Designing a nanobody against a Chloroflexota nucleotidyl transferase domain

The target, a polymerase nucleotidyl transferase domain-containing protein from unclassified Chloroflexota (possibly one domain of it): MKTKWPKKATPQQRAATEELLRRINAKYPGRILSTVLFGSVARGDFTPDSDIDVLVVTEKLDTDLKWDIWGVGSEVSLEFDVLFNLHVYPRALWESLRAKRKTIWRNVEQDGVELTLKPVPA

The starting nanobody: QVQLQESGGGLVQAGGSLRLSCAASGISISGNLLAWYRQTPGKQRERIAIIFGNDTTRYVDSVKGRFTISRDDAKNTMYLQMNSLIPEDTAVYYCNLQVNGEYETLKFWGRGTQVTVSS

In silico complex, binder last:
């Protein structure tokens, strides 16, 4: 899986995605196992109406965590004037989709860019 | 089957007002994110107003103070009150509903309604 931010993606798309990651990890430290950019933005073939597709894999997923991640996505979308399409899965389900080679897993494997946060300087 | 239907568009003189409606069927709007977009020919579709599930609202600068987004969950309908209209507001206006599905965001669009503001 790739780790470099796609060159064709806009600075605004990158800034919005980094802010999303920063907020969800700050609010739920240790709960977010993996975050992956995929879809047209990761491929570089997006249009102005394209969503930013982001996979979020959590250790466990309850209603409160799902609502908060979705809420952060909505807030950042408005602040940065972008659209997110968030895909939020608990690890057990994600591993099941992987084992069965389901379409969402194949799409992420083909196009995915694994996202990492830069540490906040001390 | 989810459908969004805009209404209330039309021709209005500059300085006038219109109220757009977006009626949803096949899904509840309660607790979900709703937005109004507009598009002029040759330009990108622009999100101009948003109302969150908790009824917090946000607007782009070009419509702040003139446009008001609201919702009536009992009627399953969202509204856009547009006051002090100017010719630059001429566009096709679309409603958008975002629903948190089980594992992904689901997005639904209306067909659009034309608003034309004459000088």
């Amino acid at each position: 899986m790739k780790t470099k931010w796609p060159k064709k993606a806009t600075p605004q798309q990158r800034a919005a995605t980094e802010e999303l990651l920063r907020r969800i990890n700050a609010k739920y430290p240790g709960r977010i196992l993996s975050t992956v950019l995929f879809g047209s933005v990761a491929r570089g073939d997006f249009t102005p109406d394209s969503d930013i597709d982001v996979l979020v894999v959590t250790e466990k997923l309850d209603t409160d965590l799902k609502w908060d991640i979705w809420g952060v996505g909505s807030e950042v979308s408005l602040e940065f004037d972008v659209l997110f399409n968030l895909h939020v899965y608990p690890r057990a389900l994600w591993e099941s989709l992987r084992a069965k080679r389901k379409t969402i897993w194949r799409n992420v494997e083909q196009d995915g860019v694994e996202l990492t946060l830069k540490p906040v300087p001390a | 089957q989810v459908q969004l239907q805009e209404s209330g568009g039309g021709l209005v003189q500059a300085g006038g007002s219109l109220r757009l409606s977006c009626a949803a069927s096949g899904i509840s709007i309660s607790g979900n994110l709703l937005a109004w977009y507009r598009q002029t020919p040759g330009k990108q579709r622009e999100r101009i107003a948003i109302i969150f599930g908790n009824d917090t609202t946000r607007y782009v600068d070009s419509v702040k103070g003139r446009f008001t987004i609201s919702r009536d969950d009992a009627k399953n309908t969202m509204y856009l009150q547009m006051n002090s209209l100017i010719p630059e507001d001429t566009a096709v206006y679309y409603c958008n509903l975002q629903v948190n599905g089980e594992y992904e965001t689901l997005k639904f669009w209306g067909r659009g309604t034309q608003v034309t503001v004459s000088s």

The site combines a helical surface, including the target's K66, W67, W70 and L78, with strand residues from L83 to P90 and the acidic loop residues D51 and D81. Numbering is sequential along each chain, not an antibody scheme. All structures and outcomes here come from computation, not experiment.

At the start, the binder's CDR3 lies along the strand, with Y103 and T105 pairing backbone to backbone with the target's V88 and L86. In CDR2, F52 and R58 rest against the target's L78. Each round is compared with the reference, the best design so far.

1. Does E to S at position 104 make a weaker or stronger partner? Apparently neither, by prediction. In CDR3, serine hydrogen-bonds to the target's H87 and rests against it, just as glutamate does, and the binder's T105 gains a hydrogen bond to the target's N85. The negative charge seems dispensable. The reference stays.

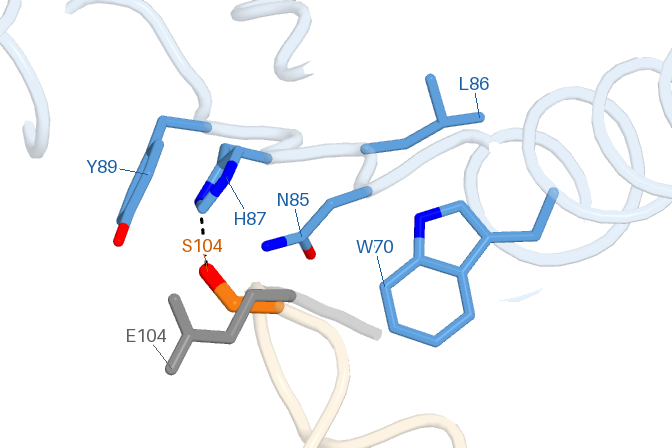
E to S at position 104 near the target's N85, L86 and H87, with the old side chain gray, the new one orange and target residues blue. These views use one predicted model apiece and draw its polar contacts as dashes; the discussion ignores those that don't recur across predictions.

2. Should we prioritize G to L at position 101? No; predicted binding falls, and we keep glycine. This CDR3 residue only grazes the target's K66, yet with leucine the complex has no reliable pose. Perhaps the loop needs a backbone shape that glycine adopts easily, or has no room for a side chain.

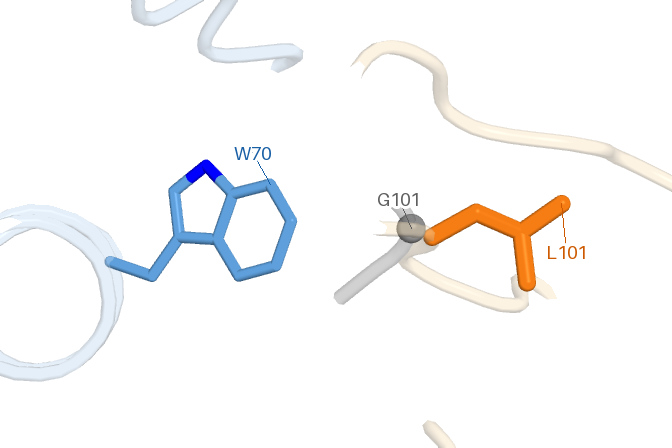
G to L at position 101, with the target's W70.

3. In what direction, if any, does K to I at position 107 move binding? Downward, in the prediction. This CDR3 lysine forms a salt bridge with the target's D51, and the isoleucine variant cannot be placed with confidence. A hydrocarbon side chain cannot pair with a carboxylate, which plausibly explains the loss. Lysine stays.

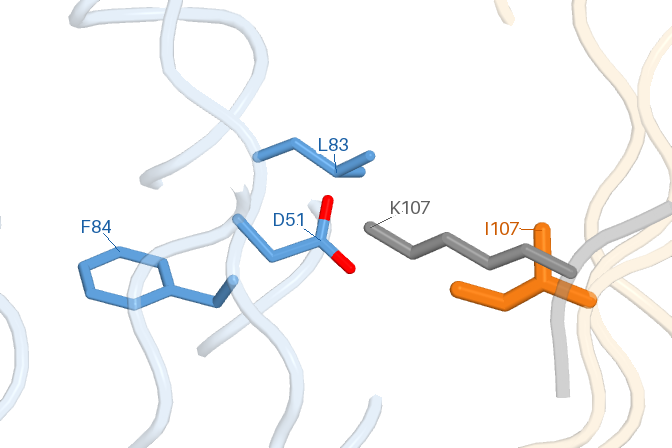
K to I at position 107, with the target's D51, L83 and F84.

4. Does E to H at position 104 affect binding? It is not predicted to. Histidine still lies against the target's H87 but drops the hydrogen bond to it, and the binder's T105 loses its backbone pairing with the target's L86. Those contacts do not explain an unchanged result, though the position again looks tolerant. We keep the reference.

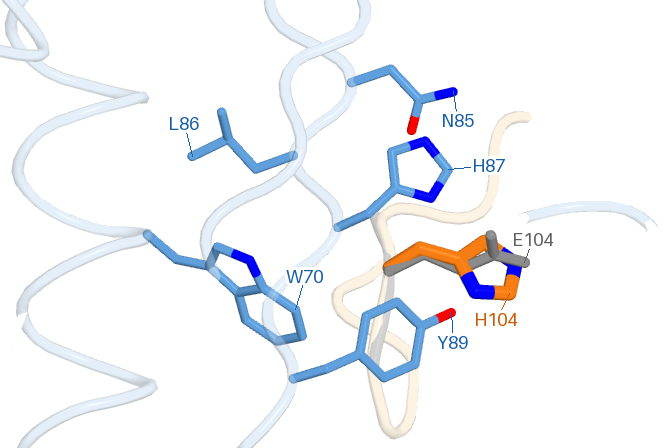
E to H at position 104, with the target's L86, H87 and Y89.

5. Is the variant with Y to N at position 103 a weaker or stronger partner? Neither, it appears from the computation, and tyrosine stays. Besides its backbone pairing, this CDR3 residue lays its ring against the target's Y89, P90 and L93. Asparagine has no ring, and the variant lacks a dependable pose, so the tie is unexplained and deserves caution.

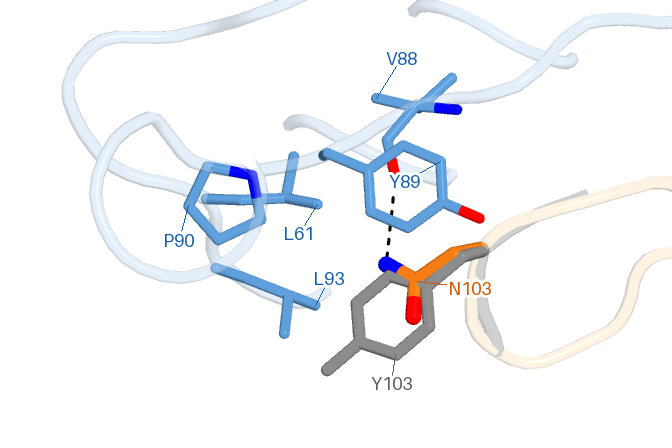
Y to N at position 103, with the target's V88, Y89, P90 and L93.

6. Does G to T at position 101 deserve priority? No; binding is expected to fall, so we pass it over. Glycine's light touch on the target's K66 again gives way to an uncertain pose. Threonine is smaller and more polar than leucine, so their shared setback suggests that having a side chain at all is the difficulty.

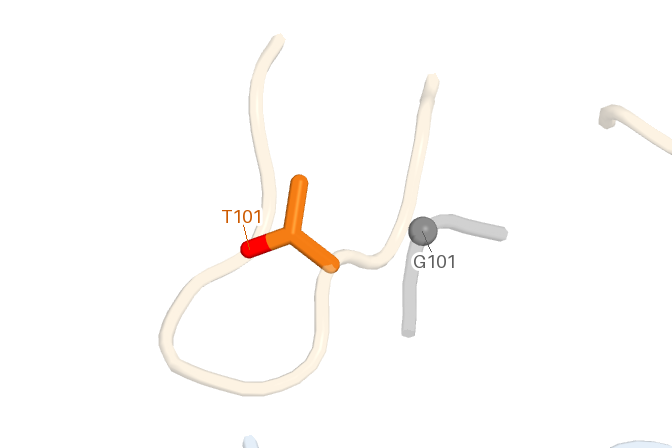
G to T at position 101, with no target residue close enough to draw.

7. Which way, if any, does Y to D at position 103 move binding? Downward, as modelled, and the reference holds. Tyrosine's fit against the target's Y89, P90 and L93 gives way to no trustworthy arrangement. Since similarly sized asparagine ties, losing the ring cannot be the whole story; a negative charge beside this nonpolar patch is a likelier cause.

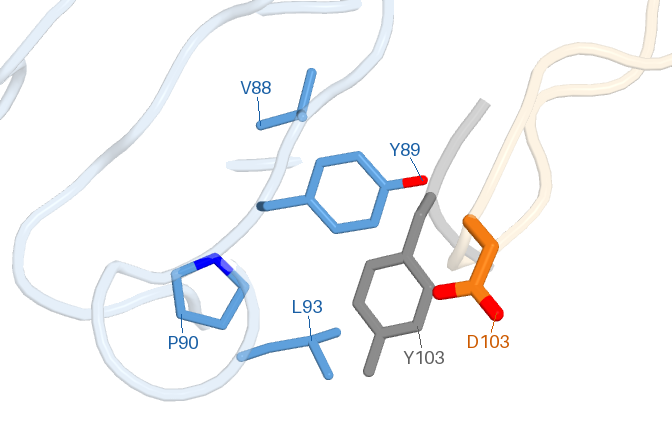
Y to D at position 103, laid onto the earlier design's pose, with the target's V88, Y89, P90 and L93.

8. Do F to I at position 52, Q to R at 98, E to L at 102 and E to T at 104 together affect binding? They seem to: predicted binding improves greatly, and this becomes the reference. In CDR2, I52 keeps the contact with the target's L78 and adds S74. In CDR3, where glutamine has no lasting contact, R98 forms a salt bridge with the target's D51, lies against L83 and hydrogen-bonds to the backbone of F84. Arginine suits such a spot, with a long nonpolar stem and a charged tip.

The binder's L102 only brushes the target's K66, giving up glutamate's backbone hydrogen bond, while T104 keeps the contacts with the target's H87 and adds a hydrogen bond to its L86 backbone. Elsewhere, the binder's G31 gains a backbone hydrogen bond to W70, framework R47 a salt bridge with D81, and N100 a contact with W67. The replacements arrive together, so none can claim the gain alone.

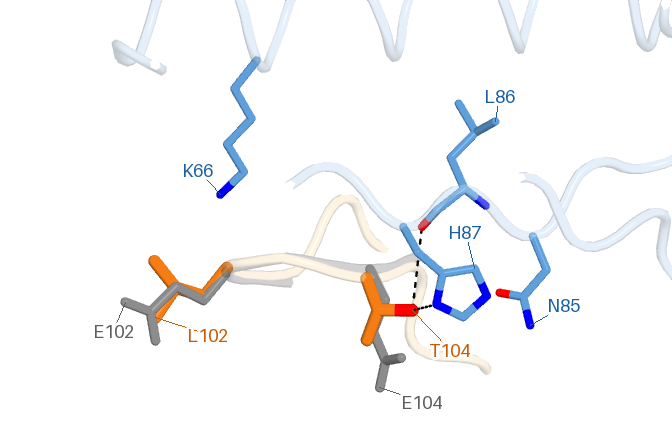
E to T at position 104 and E to L at 102, with the target's K66, N85, L86 and H87.

9. Does N to M at position 32 give a weaker or stronger partner? Neither, the prediction suggests. In CDR1, asparagine skims the target's W67 and W70, whereas methionine settles against W67; the binder's E46 also gains a backbone hydrogen bond to the target's D49. Methionine is a natural neighbour for tryptophan, but the added contact brings no clear benefit and is not carried forward.

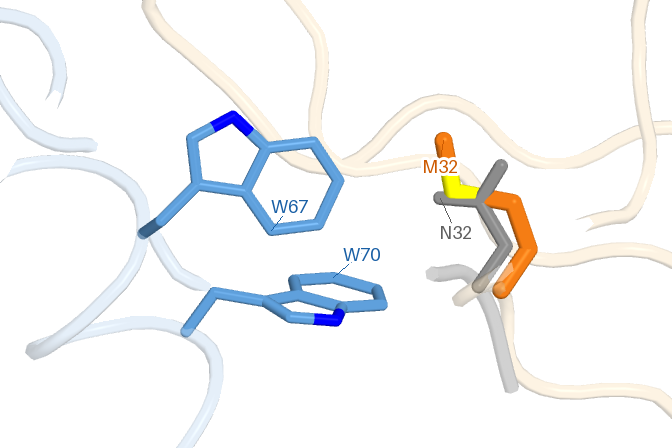
N to M at position 32, with the target's W67 and W70.

10. Should we prioritize combining G to I at position 31, R to K at 98, N to E at 100 and Y to S at 103? No; predicted binding falls steeply, and we discard the set. In the reference, the binder's G31 bonds to the target's W70, R98 bridges to D51, N100 nestles against K66, W67 and W70, and Y103 covers L61, Y89, P90 and L93. The variant has no credible pose. Lysine preserves the charge at 98, but too much changes at once to assign blame.

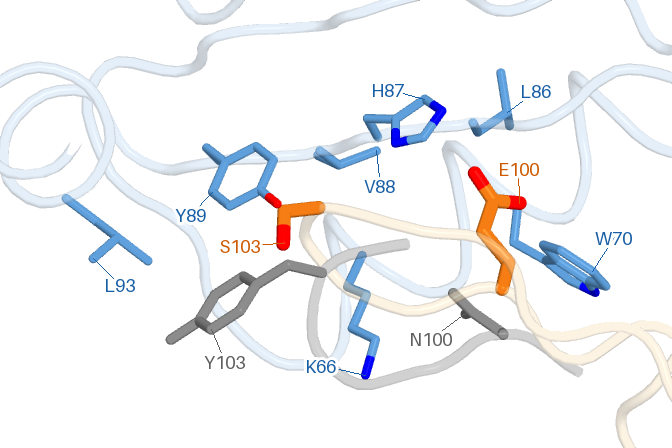
Y to S at position 103 and N to E at 100, laid onto the earlier design's pose, with the target's K66, W70, Y89 and L93.

11. In what direction does G to L at position 101 move binding on the present reference? Sharply downward, by prediction. Glycine now makes a backbone hydrogen bond to the target's K66, and leucine again leaves the pose unresolved. This supports the inference that the loop depends on glycine's flexibility or small size, and glycine stays.

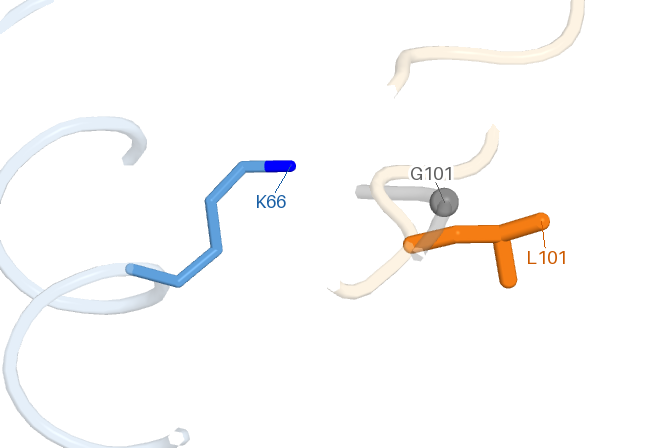
G to L at position 101, with the target's K66.

12. Does S to R at position 30 affect binding? It seems to: computed binding improves greatly, giving a new reference. Yet this CDR1 residue hardly reaches the target's W67 in either form, and the contact gained lies elsewhere, between the binder's I52 and the target's E75. Extra positive charge might suit a site with several acidic residues, but the contacts do not account for so large a gain.

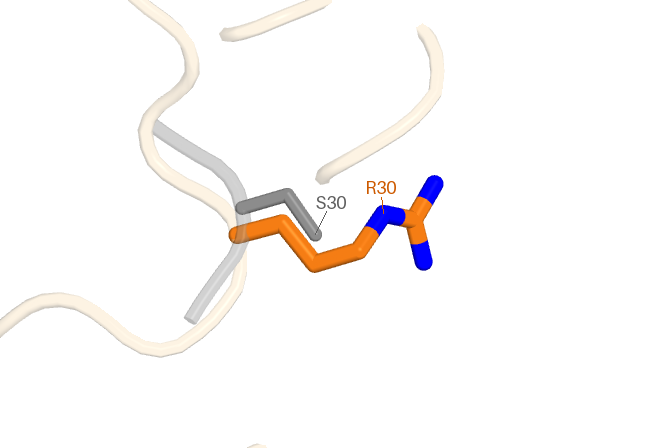
S to R at position 30, with no target residue close enough to draw.

13. Is the variant with R to N at position 98 a weaker or stronger partner? Much weaker, the prediction says, so arginine stays. Its links to the target's D51, L83 and F84 give way to a complex with no reliable pose. Short, neutral asparagine presumably lacks both the reach and the charge. This isolates R98 as important in the current design.

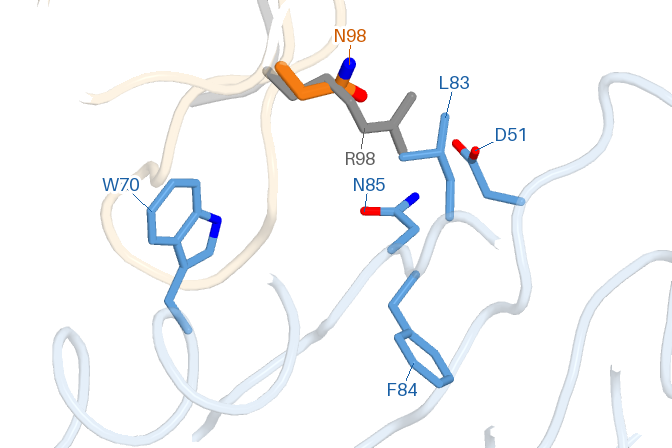
R to N at position 98, with the target's D51, L83 and F84.

14. Is D to G at position 55 worth prioritizing? Yes; predicted binding rises, and the variant becomes the reference. Neither residue at this CDR2 position holds a steady contact with the target, so any explanation is indirect. Glycine may ease a turn, or removing a negative charge may help near an acidic surface.

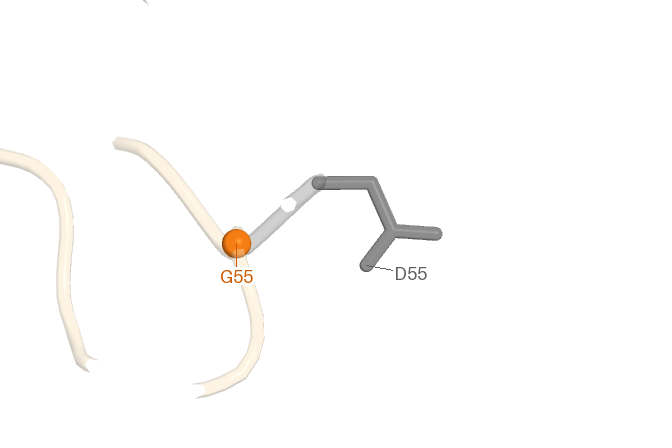
D to G at position 55, with no target residue close enough to draw.

15. Which way do I to F at position 52, T to R at 56, R to K at 58 and N to Y at 100 together move binding? Far downward, as modelled, and none is kept. In CDR2, F52 holds the target's L78 but trades S74 and E75 for S77, and R56 rests on L78 as threonine does. K58 still touches the target's L78 and D81, but loses arginine's hydrogen bond to the L78 backbone and its salt bridge with D81.

In CDR3, Y100 keeps the target's W70 but loses K66 and W67. The binder's G31 loses its bond to W70, and its R47 exchanges the D81 salt bridge for a backbone hydrogen bond to D49. Weaker anchoring at the target's D81 is a plausible contributor, though no replacement is isolated.

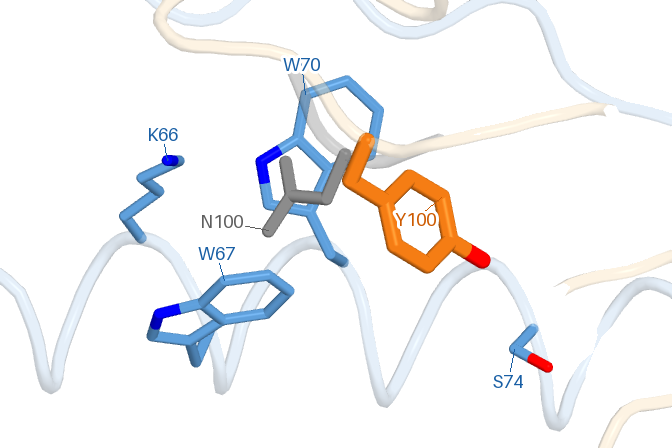
N to Y at position 100, with the target's K66, W67, W70 and S74.

16. Does L to I at position 33 affect binding? It doesn't appear to in the prediction, so leucine stays. In CDR1, leucine leans on the target's L83, while isoleucine meets W70 and S74 instead. One modest contact seems to substitute for another.

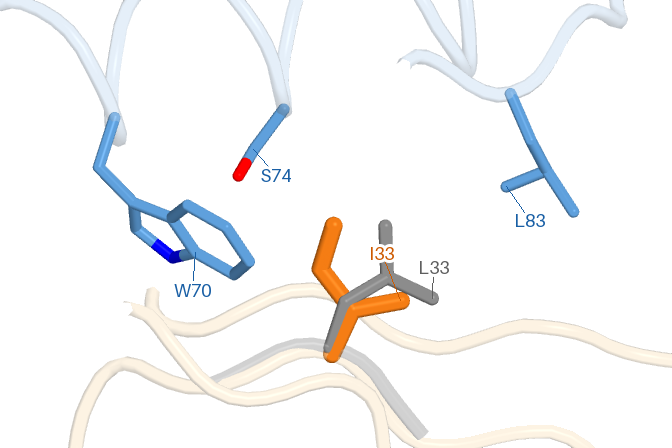
L to I at position 33, with the target's W70, S74 and L83.

The best design overall comes from round 14 and carries R30, I52, G55, R98, L102 and T104. It has a confidently modelled interface and is predicted to bind far better than the start.

Its sequence: QVQLQESGGGLVQAGGSLRLSCAASGISIRGNLLAWYRQTPGKQRERIAIIIGNGTTRYVDSVKGRFTISRDDAKNTMYLQMNSLIPEDTAVYYCNLRVNGLYTTLKFWGRGTQVTVSS

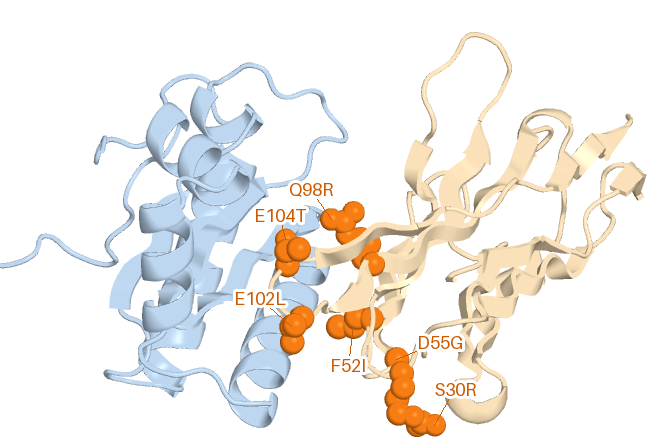
The whole final complex, with the target pale blue, the binder pale orange and side chains that differ from the start as orange spheres.

What does this target want from a binder? The predictions favor a CDR3 that pairs with the target's strand through the backbones of Y103 and T105, with glycine at 101 and long, positive side chains, R98 and K107, facing the target's D51. Position 104 accepts varied polar residues beside the target's H87. The preferred design also sets N100 against the target's tryptophans, I52 against its helix near L78, and R47 and R58 against its D81, though these are not tested singly. R30 and G55 are favored for reasons the contacts leave open.

The predictions discourage leucine or threonine at 101, aspartate at 103, and short or uncharged substitutes for the basic pair, as with asparagine at 98 and isoleucine at 107.